A protein surface that mixes hydrocarbon, acidic groups and glycine-rich loops poses a chemical problem: a binder must displace water from the nonpolar parts without leaving buried polar groups unpaired. The target here, a bacterial TlpA family protein disulfide reductase, presented such a surface to a nanobody. All structures and binding outcomes described below were computed, not measured.

Target sequence: MKKIFLIFVLLFCACSEEKMSALNSKELIMIKFDAKQKAIKGINEAFMLFFYTQDCGVCNEQIPILNELNKENKIKLIAVLGGARDYLDAKKKLKGVEFATIYDPNDVEYLSSIVGGIYGVPAMFIYDKEGKLKKRFLSLTPKSVLLKEINLLNS

Starting nanobody sequence: AVQLQASGGGFVQPGGSLRLSCAASGFTFSYGAMGWFRQAPGKEREFVSYINGLIEVTYYADSVKGRFTISRDNSKNTVYLQMNSLRAEDTATYYCAKLVFGGIGGNPYYLDYWGQGTQVTVSS

Co-folded model of the target and the binder:
């Protein structure tokens, strides 16, 4: 009788395809990292990942800019809230973000890894529709600077 | 619970080399972000190097760039720091740490855990 030992290892390695719960979204967000292509799959349009925490004072200035950008529908916005323990804690720590916000600690750790690590916040990562990283911003970024990069994706 | 065990320190002459190891457990190592930090007597703990798990992206403090190399072996749940061309200013206790996004106490990017360090002494 053959052993089932290897199944444990394979199950842990299957975390590359995720359906993620988010605040401000009725739908689960599908994100799958393709390590060969170094691309984020599942979203199928240009998108921005916005990383922030409750303890980030500078994020208080970035969030209104992104909420305005979100209303313009030029790029899909997905926030990633670090430091929330669960759904209720995430609601308390949302800081007024008005678009889809991923908060589950396991999903947040995964997302922070696939963008190459988060060293500070606010951090914004812009991806094209193939899920390739096009631009990274690691501090308070004006709307005009964000729009410039988004417009390049559309050209 | 996260457990981190740094080892490989020692006494070495200037220009020498050491390889530090950090054995990790208690989290999903394959995409866990790991770093090395150091603290000299009377100084604040300072960043040395970082390695991302899934995308192998590395960062180095300017003071060690070109001399130190961080690496990881996911099959052994271990992070390494190869330290070459050592200088007296590299003398410190070296700590490995699991880095976590979601800082507490005003640090948006913080150490989740670090254990006992390993001493590196560079002296002629």
């Amino acid at each position: 009788m053959k052993k089932i030992f290897l199944i444990f290892v394979l199950l842990f390695c299957a975390c590359s395809e995720e359906k993620m719960s988010a605040l401000n979204s009725k739908e689960l967000i599908m994100i799958k990292f393709d390590a060969k292509q170094k691309a984020i799959k599942g979203i199928n349009e240009a998108f921005m990942l916005f990383f922030y925490t409750q303890d980030c004072g500078v994020c208080n200035e970035q969030i209104p800019i992104l909420n305005e950008l979100n209303k313009e529908n030029k790029i899909k916005l997905i926030a990633v809230l670090g430091g929330a323990r669960d759904y209720l804690d995430a609601k308390k720590k949302l800081k007024g973000v008005e678009f889809a916000t991923i908060y589950d600690p396991n999903d947040v750790e995964y997302l922070s890894s696939i963008v190459g690590g988060i060293y500070g916040v606010p951090a914004m990562f812009i991806y094209d529709k193939e899920g390739k990283l096009k631009k990274r911003f690691l501090s308070l970024t004006p709307k005009s600077v964000l729009l410039k990069e988004i417009n390049l994706l559309n050209s | 619970a996260v457990q981190l065990q740094a080892s490989g320190g020692g006494f070495v002459q200037p220009g020498g080399s050491l390889r530090l190891s950090c054995a990790a457990s208690g989290f999903t190592f394959s995409y866990g972000a790991m770093g090395w930090f150091r603290q000299a007597p009377g100084k604040e703990r300072e960043f040395v190097s970082y390695i991302n798990g899934l995308i192998e992206v590395t960062y180095y403090a300017d003071s060690v760039k070109g001399r130190f190399t961080i690496s990881r072996d996911n099959s052994k749940n271990t992070v390494y720091l190869q330290m070459n061309s050592l200088r007296a200013e590299d003398t410190a206790t070296y700590y490995c740490a699991k880095l976590v996004f979601g800082g507490i106490g005003g640090n948006p990017y913080y150490l989740d855990y670090w254990g006992q360090g390993t001493q590196v002494t560079v002296s002629s």

Residues are numbered sequentially along each chain, not by an antibody scheme. Each variant was made from, and compared with, the best design so far, called the baseline.

## Variant 1: Y109K

In the binder's CDR3, Y109 rested against target I118, and Y109K exchanged its ring for a flexible, positively charged chain. The variant was predicted to be a worse binder than the baseline and was set aside. It could not be placed reliably on the target, but lysine was plausibly a poor neighbour for the nonpolar I118.

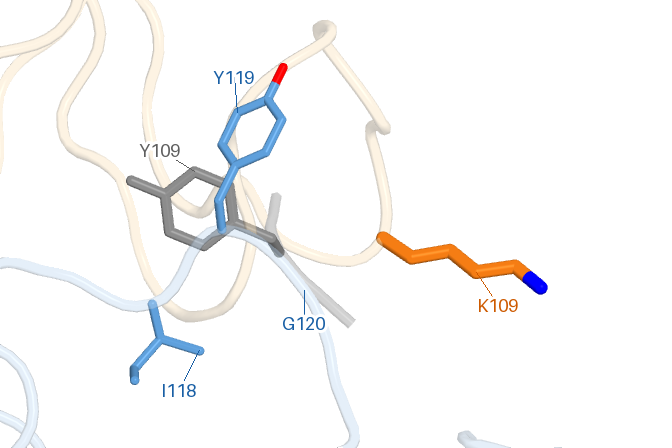
Y109K laid onto the earlier design's pose near target I118, Y119 and G120, with the old side chain gray, the new one orange and target residues blue. Dashes in these pictures mark polar contacts in a single prediction; a bond that most other predictions lack is treated as absent in the text.

## Variant 2: L54V

Binder L54, in CDR2, lay against target Y110 and S113, and its backbone hydrogen-bonded to S113. According to the prediction, L54V made the nanobody better at holding the target, and this variant became the baseline.

V54 lacked the hydrogen bond but kept the packing and added target I114. Valine is shorter than leucine and branches at the beta carbon, next to the backbone, a shape that may have fitted this helical stretch of the target more closely.

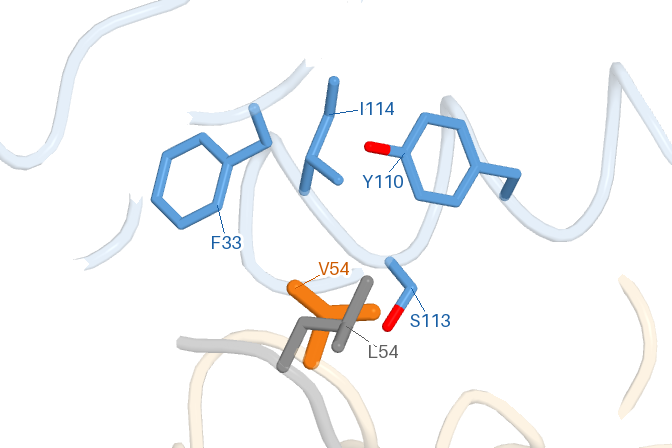
L54V beside target F33, Y110, S113 and I114.

## Variant 3: G53K, I55L, Y109D and Y110F

G53K and I55L altered CDR2, where G53 grazed target S113 and I55 packed against target F33 and I114. Y109D and Y110F altered CDR3, where Y109 now only brushed target Y119 and the binder's own Y110 made no lasting contact.

All told, the variant was expected to bind more weakly, and the baseline stood. No dependable model of the complex emerged. Crowding at position 53, altered branching at 55 or charge at 109 could each have contributed.

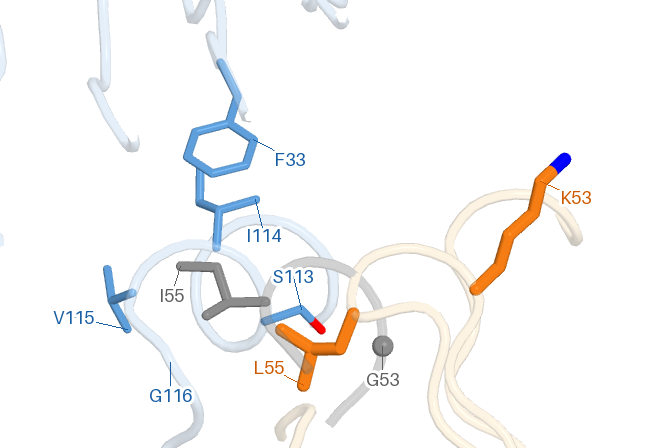
I55L and G53K with target F33 and S113 through G116.

## Variant 4: Y31M, G32Y, V57N and G102Q

In CDR1, Y31M replaced a ring lying against target E109 and Y110, while G32Y enlarged a residue that scarcely reached E109. V57N in CDR2 replaced a side chain lightly touching target G116 and Y119, and G102Q in CDR3 replaced a glycine skimming target T53, G82 and G83.

This variant was predicted to bind far less tightly than the baseline and was dropped. Its position on the target was uncertain, so contacts could not explain the loss. Replacing either glycine might have crowded the interface or bent a loop.

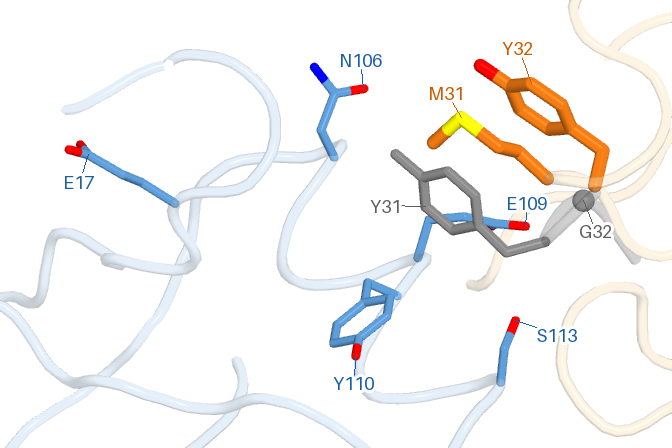
Y31M and G32Y with target residues including N106, E109, Y110 and S113.

## Variant 5: G32Y, V54I, V57N and I104L

Here G32Y and V57N were combined with V54I and, in CDR3, I104L. Binder G32 had only marginal contact with target E109, as did V57 with target G116 and Y119. V54 sat against target Y110, S113 and I114, whereas I104 had no steady partner.

The variant was modelled as associating far more readily than the baseline, and all four mutations were carried forward.

Y32 hydrogen-bonded to target N106 and lay against E109. I54 kept valine's contacts and reached target F33, N57 hydrogen-bonded to the backbone of target G116, and L104 leaned on target D55. Elsewhere, target E109 lost its salt bridge with binder K98 but gained a backbone hydrogen bond with binder F101. Broader packing and new polar pairings probably outweighed the lost salt bridge, although no single mutation could be credited. G32Y and V57N had also been in the previous variant, which showed that a losing combination need not condemn each member.

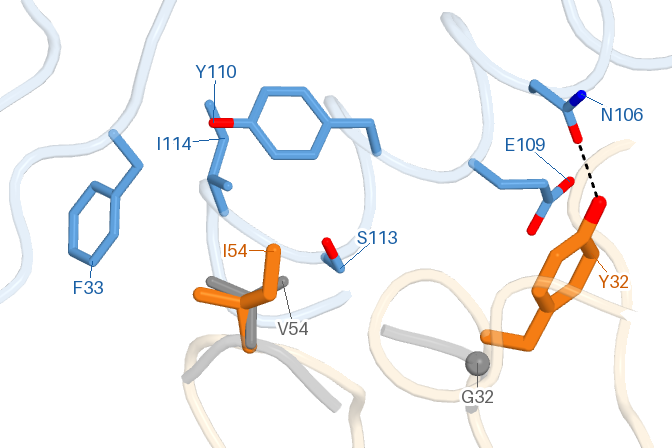
V54I and G32Y with target F33, N106, E109, Y110, S113 and I114.

## Variant 6: F101Y

Binder F101, in CDR3, was nestled among target F51, T53, G82, V108, I118 and V121, with a backbone hydrogen bond to E109. F101Y added a hydroxyl to its ring. The model estimated that this left binding about unchanged, so phenylalanine stayed.

Y101 kept most of those contacts, exchanged target V121 for S112 and hydrogen-bonded to the backbone of target Y52. The new bond may only have repaid the cost of stripping water from the hydroxyl.

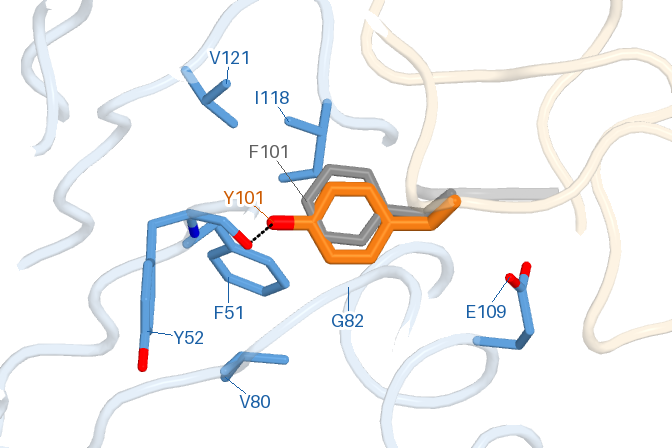
F101Y among target F51, Y52, V80, G82, E109, I118 and V121.

## Variant 7: I54T

Binder I54 touched target F33, Y110, S113 and I114. I54T preserved its beta branch but made the side chain shorter and polar. The variant was predicted to be a far worse binder than the baseline and was not kept.

T54 merely grazed target E109 and Y110. Its neighbours loosened too: binder N52 and I55 no longer packed against target G116, and I55 also lost F33. Branching alone was apparently insufficient, and hydrocarbon at this position seemed to help seat the rest of CDR2.

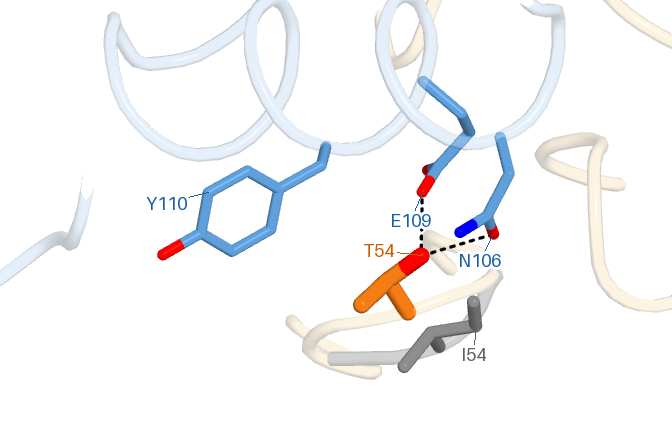
I54T near target N106, E109 and Y110, with the old binder laid onto the new pose.

## Variant 8: G53L

G53L placed a bulky side chain on the CDR2 glycine that brushed target S113. According to the prediction, it made the nanobody far worse at holding the target, and glycine was retained.

No trustworthy arrangement of the complex was found. The loop may have lacked room for a large side chain, or needed a backbone conformation that glycine adopts most easily. Either reading would fit the earlier variant containing G53K.

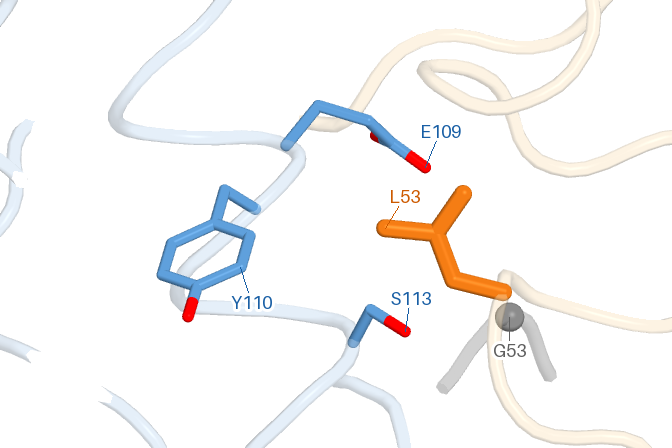
G53L beside target E109, Y110 and S113.

## Variant 9: N57D, L99V, V100L and Y109L

N57D put a charge on the CDR2 residue that hydrogen-bonded to the backbone of target G116. In CDR3, L99V and V100L changed residues in faint contact with target E109, and Y109L replaced a tyrosine that both lay against target I118 and hydrogen-bonded to its backbone.

All told, the variant was expected to bind far more weakly, and none of its mutations was kept. Without a reliable structure, the cause remained open. One possibility was that aspartate, unlike asparagine, could not donate a side-chain hydrogen bond to a backbone carbonyl.

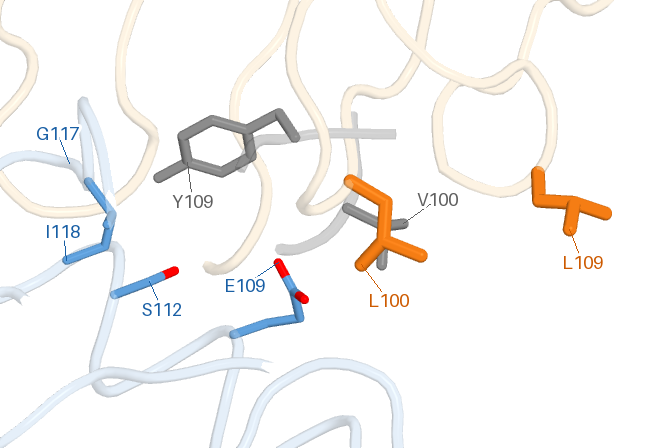
Y109L and V100L laid onto the earlier design's pose near target E109, S112, G117 and I118.

## Variant 10: I54Q

I54Q introduced a longer, amide-tipped side chain where the binder's isoleucine met target F33, Y110, S113 and I114. The variant was computed to bind far less tightly than the baseline, which was retained.

Q54 hydrogen-bonded instead to the backbone and side chain of target N106, and the nanobody shifted. Binder N52 and G53 gained hydrogen bonds to target E109, but binder Y31 lost target Y110, and Y32 traded target N106 and E109 for P105. As with threonine, the likely cost was the loss of nonpolar packing, for which new hydrogen bonds did not appear to compensate.

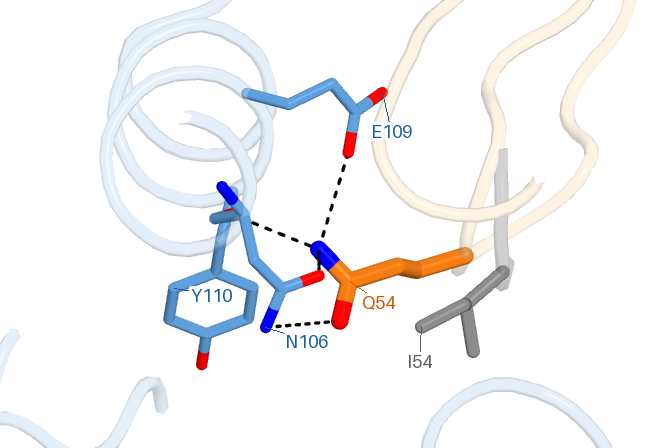
I54Q near target N106, E109 and Y110, with the old binder laid onto the new pose.

## Variant 11: I54D, Y59R, F101R and G105A

I54D placed an acid at the binder position facing target F33 and I114, and Y59R replaced a CDR2 tyrosine that packed against and hydrogen-bonded to target Y119. F101R replaced the ring lodged among target F51, V108, I118 and V121, while G105A changed a CDR3 glycine whose backbone bonded to target D55.

The variant was predicted to associate far less readily than the baseline and was discarded. It had no well-defined placement. Burying charge at the hydrophobic contacts of positions 54 and 101 would probably have been costly, though the individual effects were not separable.

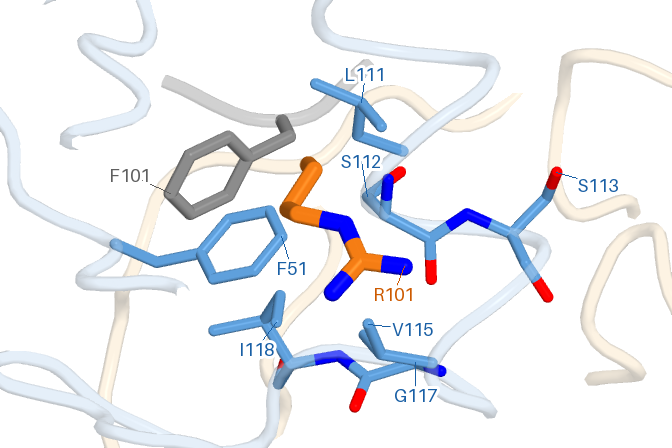
F101R laid onto the earlier design's pose among target residues including F51, L111, S112, V115 and I118.

## Variant 12: Y31M

Y31M was now made alone, at a CDR1 position that lay against target N106, E109 and Y110. The model estimated that it did not appreciably change binding, and tyrosine stayed.

M31 still covered target E109 and Y110 and made a backbone hydrogen bond to S113. Binder F101 gained contact with target S112, while Y32 lost its bond to target N106 and N52 its packing against S113. Methionine seemed an adequate substitute for the ring. This cast suspicion on G102Q in variant 4, although the baselines differed.

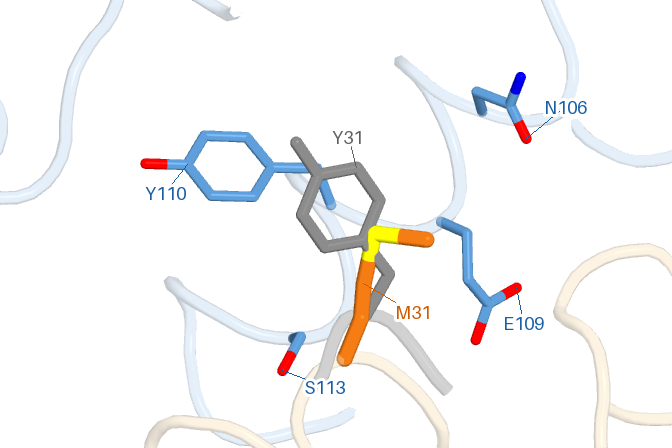
Y31M beside target N106, E109, Y110 and S113.

## Variant 13: I55L

Binder I55 packed against target F33, I114 and G116 and shared a backbone-to-backbone hydrogen bond with S113. I55L moved its branch one carbon outward without changing its size. The variant was predicted to be a far worse binder than the baseline, so isoleucine was kept.

L55 only skimmed target S113 and G116 and no longer engaged F33 or I114. Because the two isomers are similarly hydrophobic, shape was the likely cause.

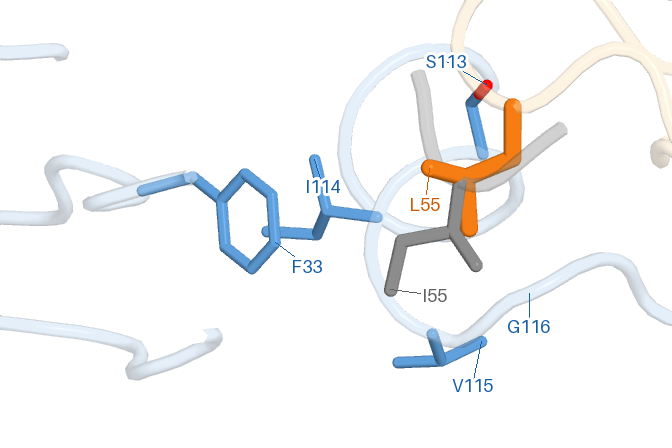
I55L with target F33 and S113 through G116.

## Variant 14: Y109N

Y109N put a small, neutral amide in place of the binder ring that lay against target I118 and hydrogen-bonded to its backbone. According to the prediction, the nanobody was about as good at holding the target as before, and Y109 remained.

N109 lost the packing but kept a bond to the I118 backbone. Binder V100 gained packing against target E109, and binder G102 and G106 formed backbone hydrogen bonds to target G83 and D55, respectively, while N52 lost its packing against target S113. The CDR3 adjustments may have offset the missing ring, which lysine had apparently not achieved in the starting design.

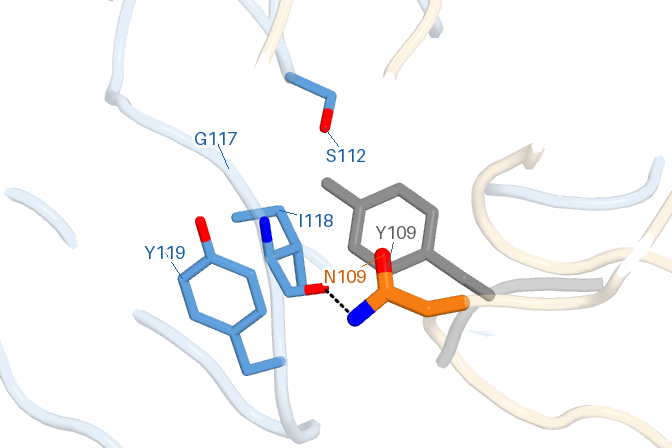
Y109N beside target S112, G117, I118 and Y119.

## Variant 15: Y59G

Y59G removed the CDR2 side chain that lay against target Y119 and hydrogen-bonded to it. All told, the variant was expected to bind more strongly, and it became the baseline.

G59 made no persistent contact, and binder N52 lost its packing against target S113, so these changes did not explain the gain. Target Y119 nevertheless had partners, packing against binder Y50 and P108 and hydrogen-bonding to N57. Removing the ring may have let those residues settle more comfortably around it.

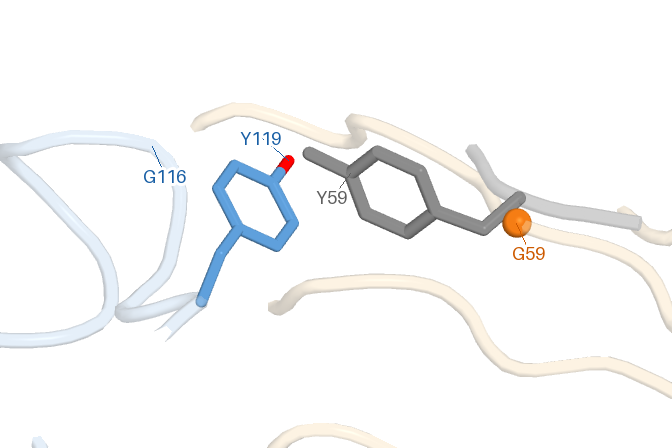
Y59G near target G116 and Y119.

## What the target asked of a binder

Variant 15 was the best design overall, with a confidently modelled interface and far better predicted binding than the start. It carried G32Y, L54I (by way of valine), V57N, Y59G and I104L.

Final sequence: AVQLQASGGGFVQPGGSLRLSCAASGFTFSYYAMGWFRQAPGKEREFVSYINGIIENTGYADSVKGRFTISRDNSKNTVYLQMNSLRAEDTATYYCAKLVFGGLGGNPYYLDYWGQGTQVTVSS

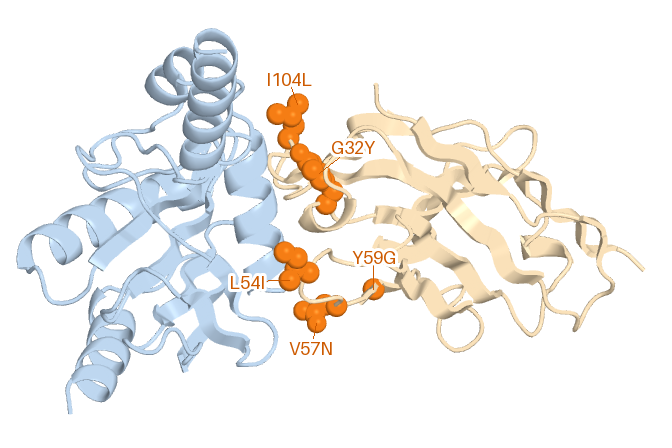
The whole final complex, with the target pale blue, the binder pale orange and the side chains that differ from the start as orange spheres.

The predictions favored beta-branched hydrocarbon at binder positions 54 and 55, against target F33 and I114, with glycine beside them at 53. They accepted either phenylalanine or tyrosine at 101, among target F51, V108 and I118. Around these nonpolar contacts, the best design supplied neutral hydrogen-bonding groups: Y32 for target N106, the G105 backbone for target D55, and N52, N57 and Y109 for the target backbone at S113, G116 and I118. Binder position 31 tolerated methionine, 109 tolerated asparagine, and 59 did better with glycine than with tyrosine.

The predictions disfavored polar side chains at binder position 54, leucine at 53 or 55, and lysine at 109. Charge at 57 or 101 was also suspect, though it was tested only alongside other mutations.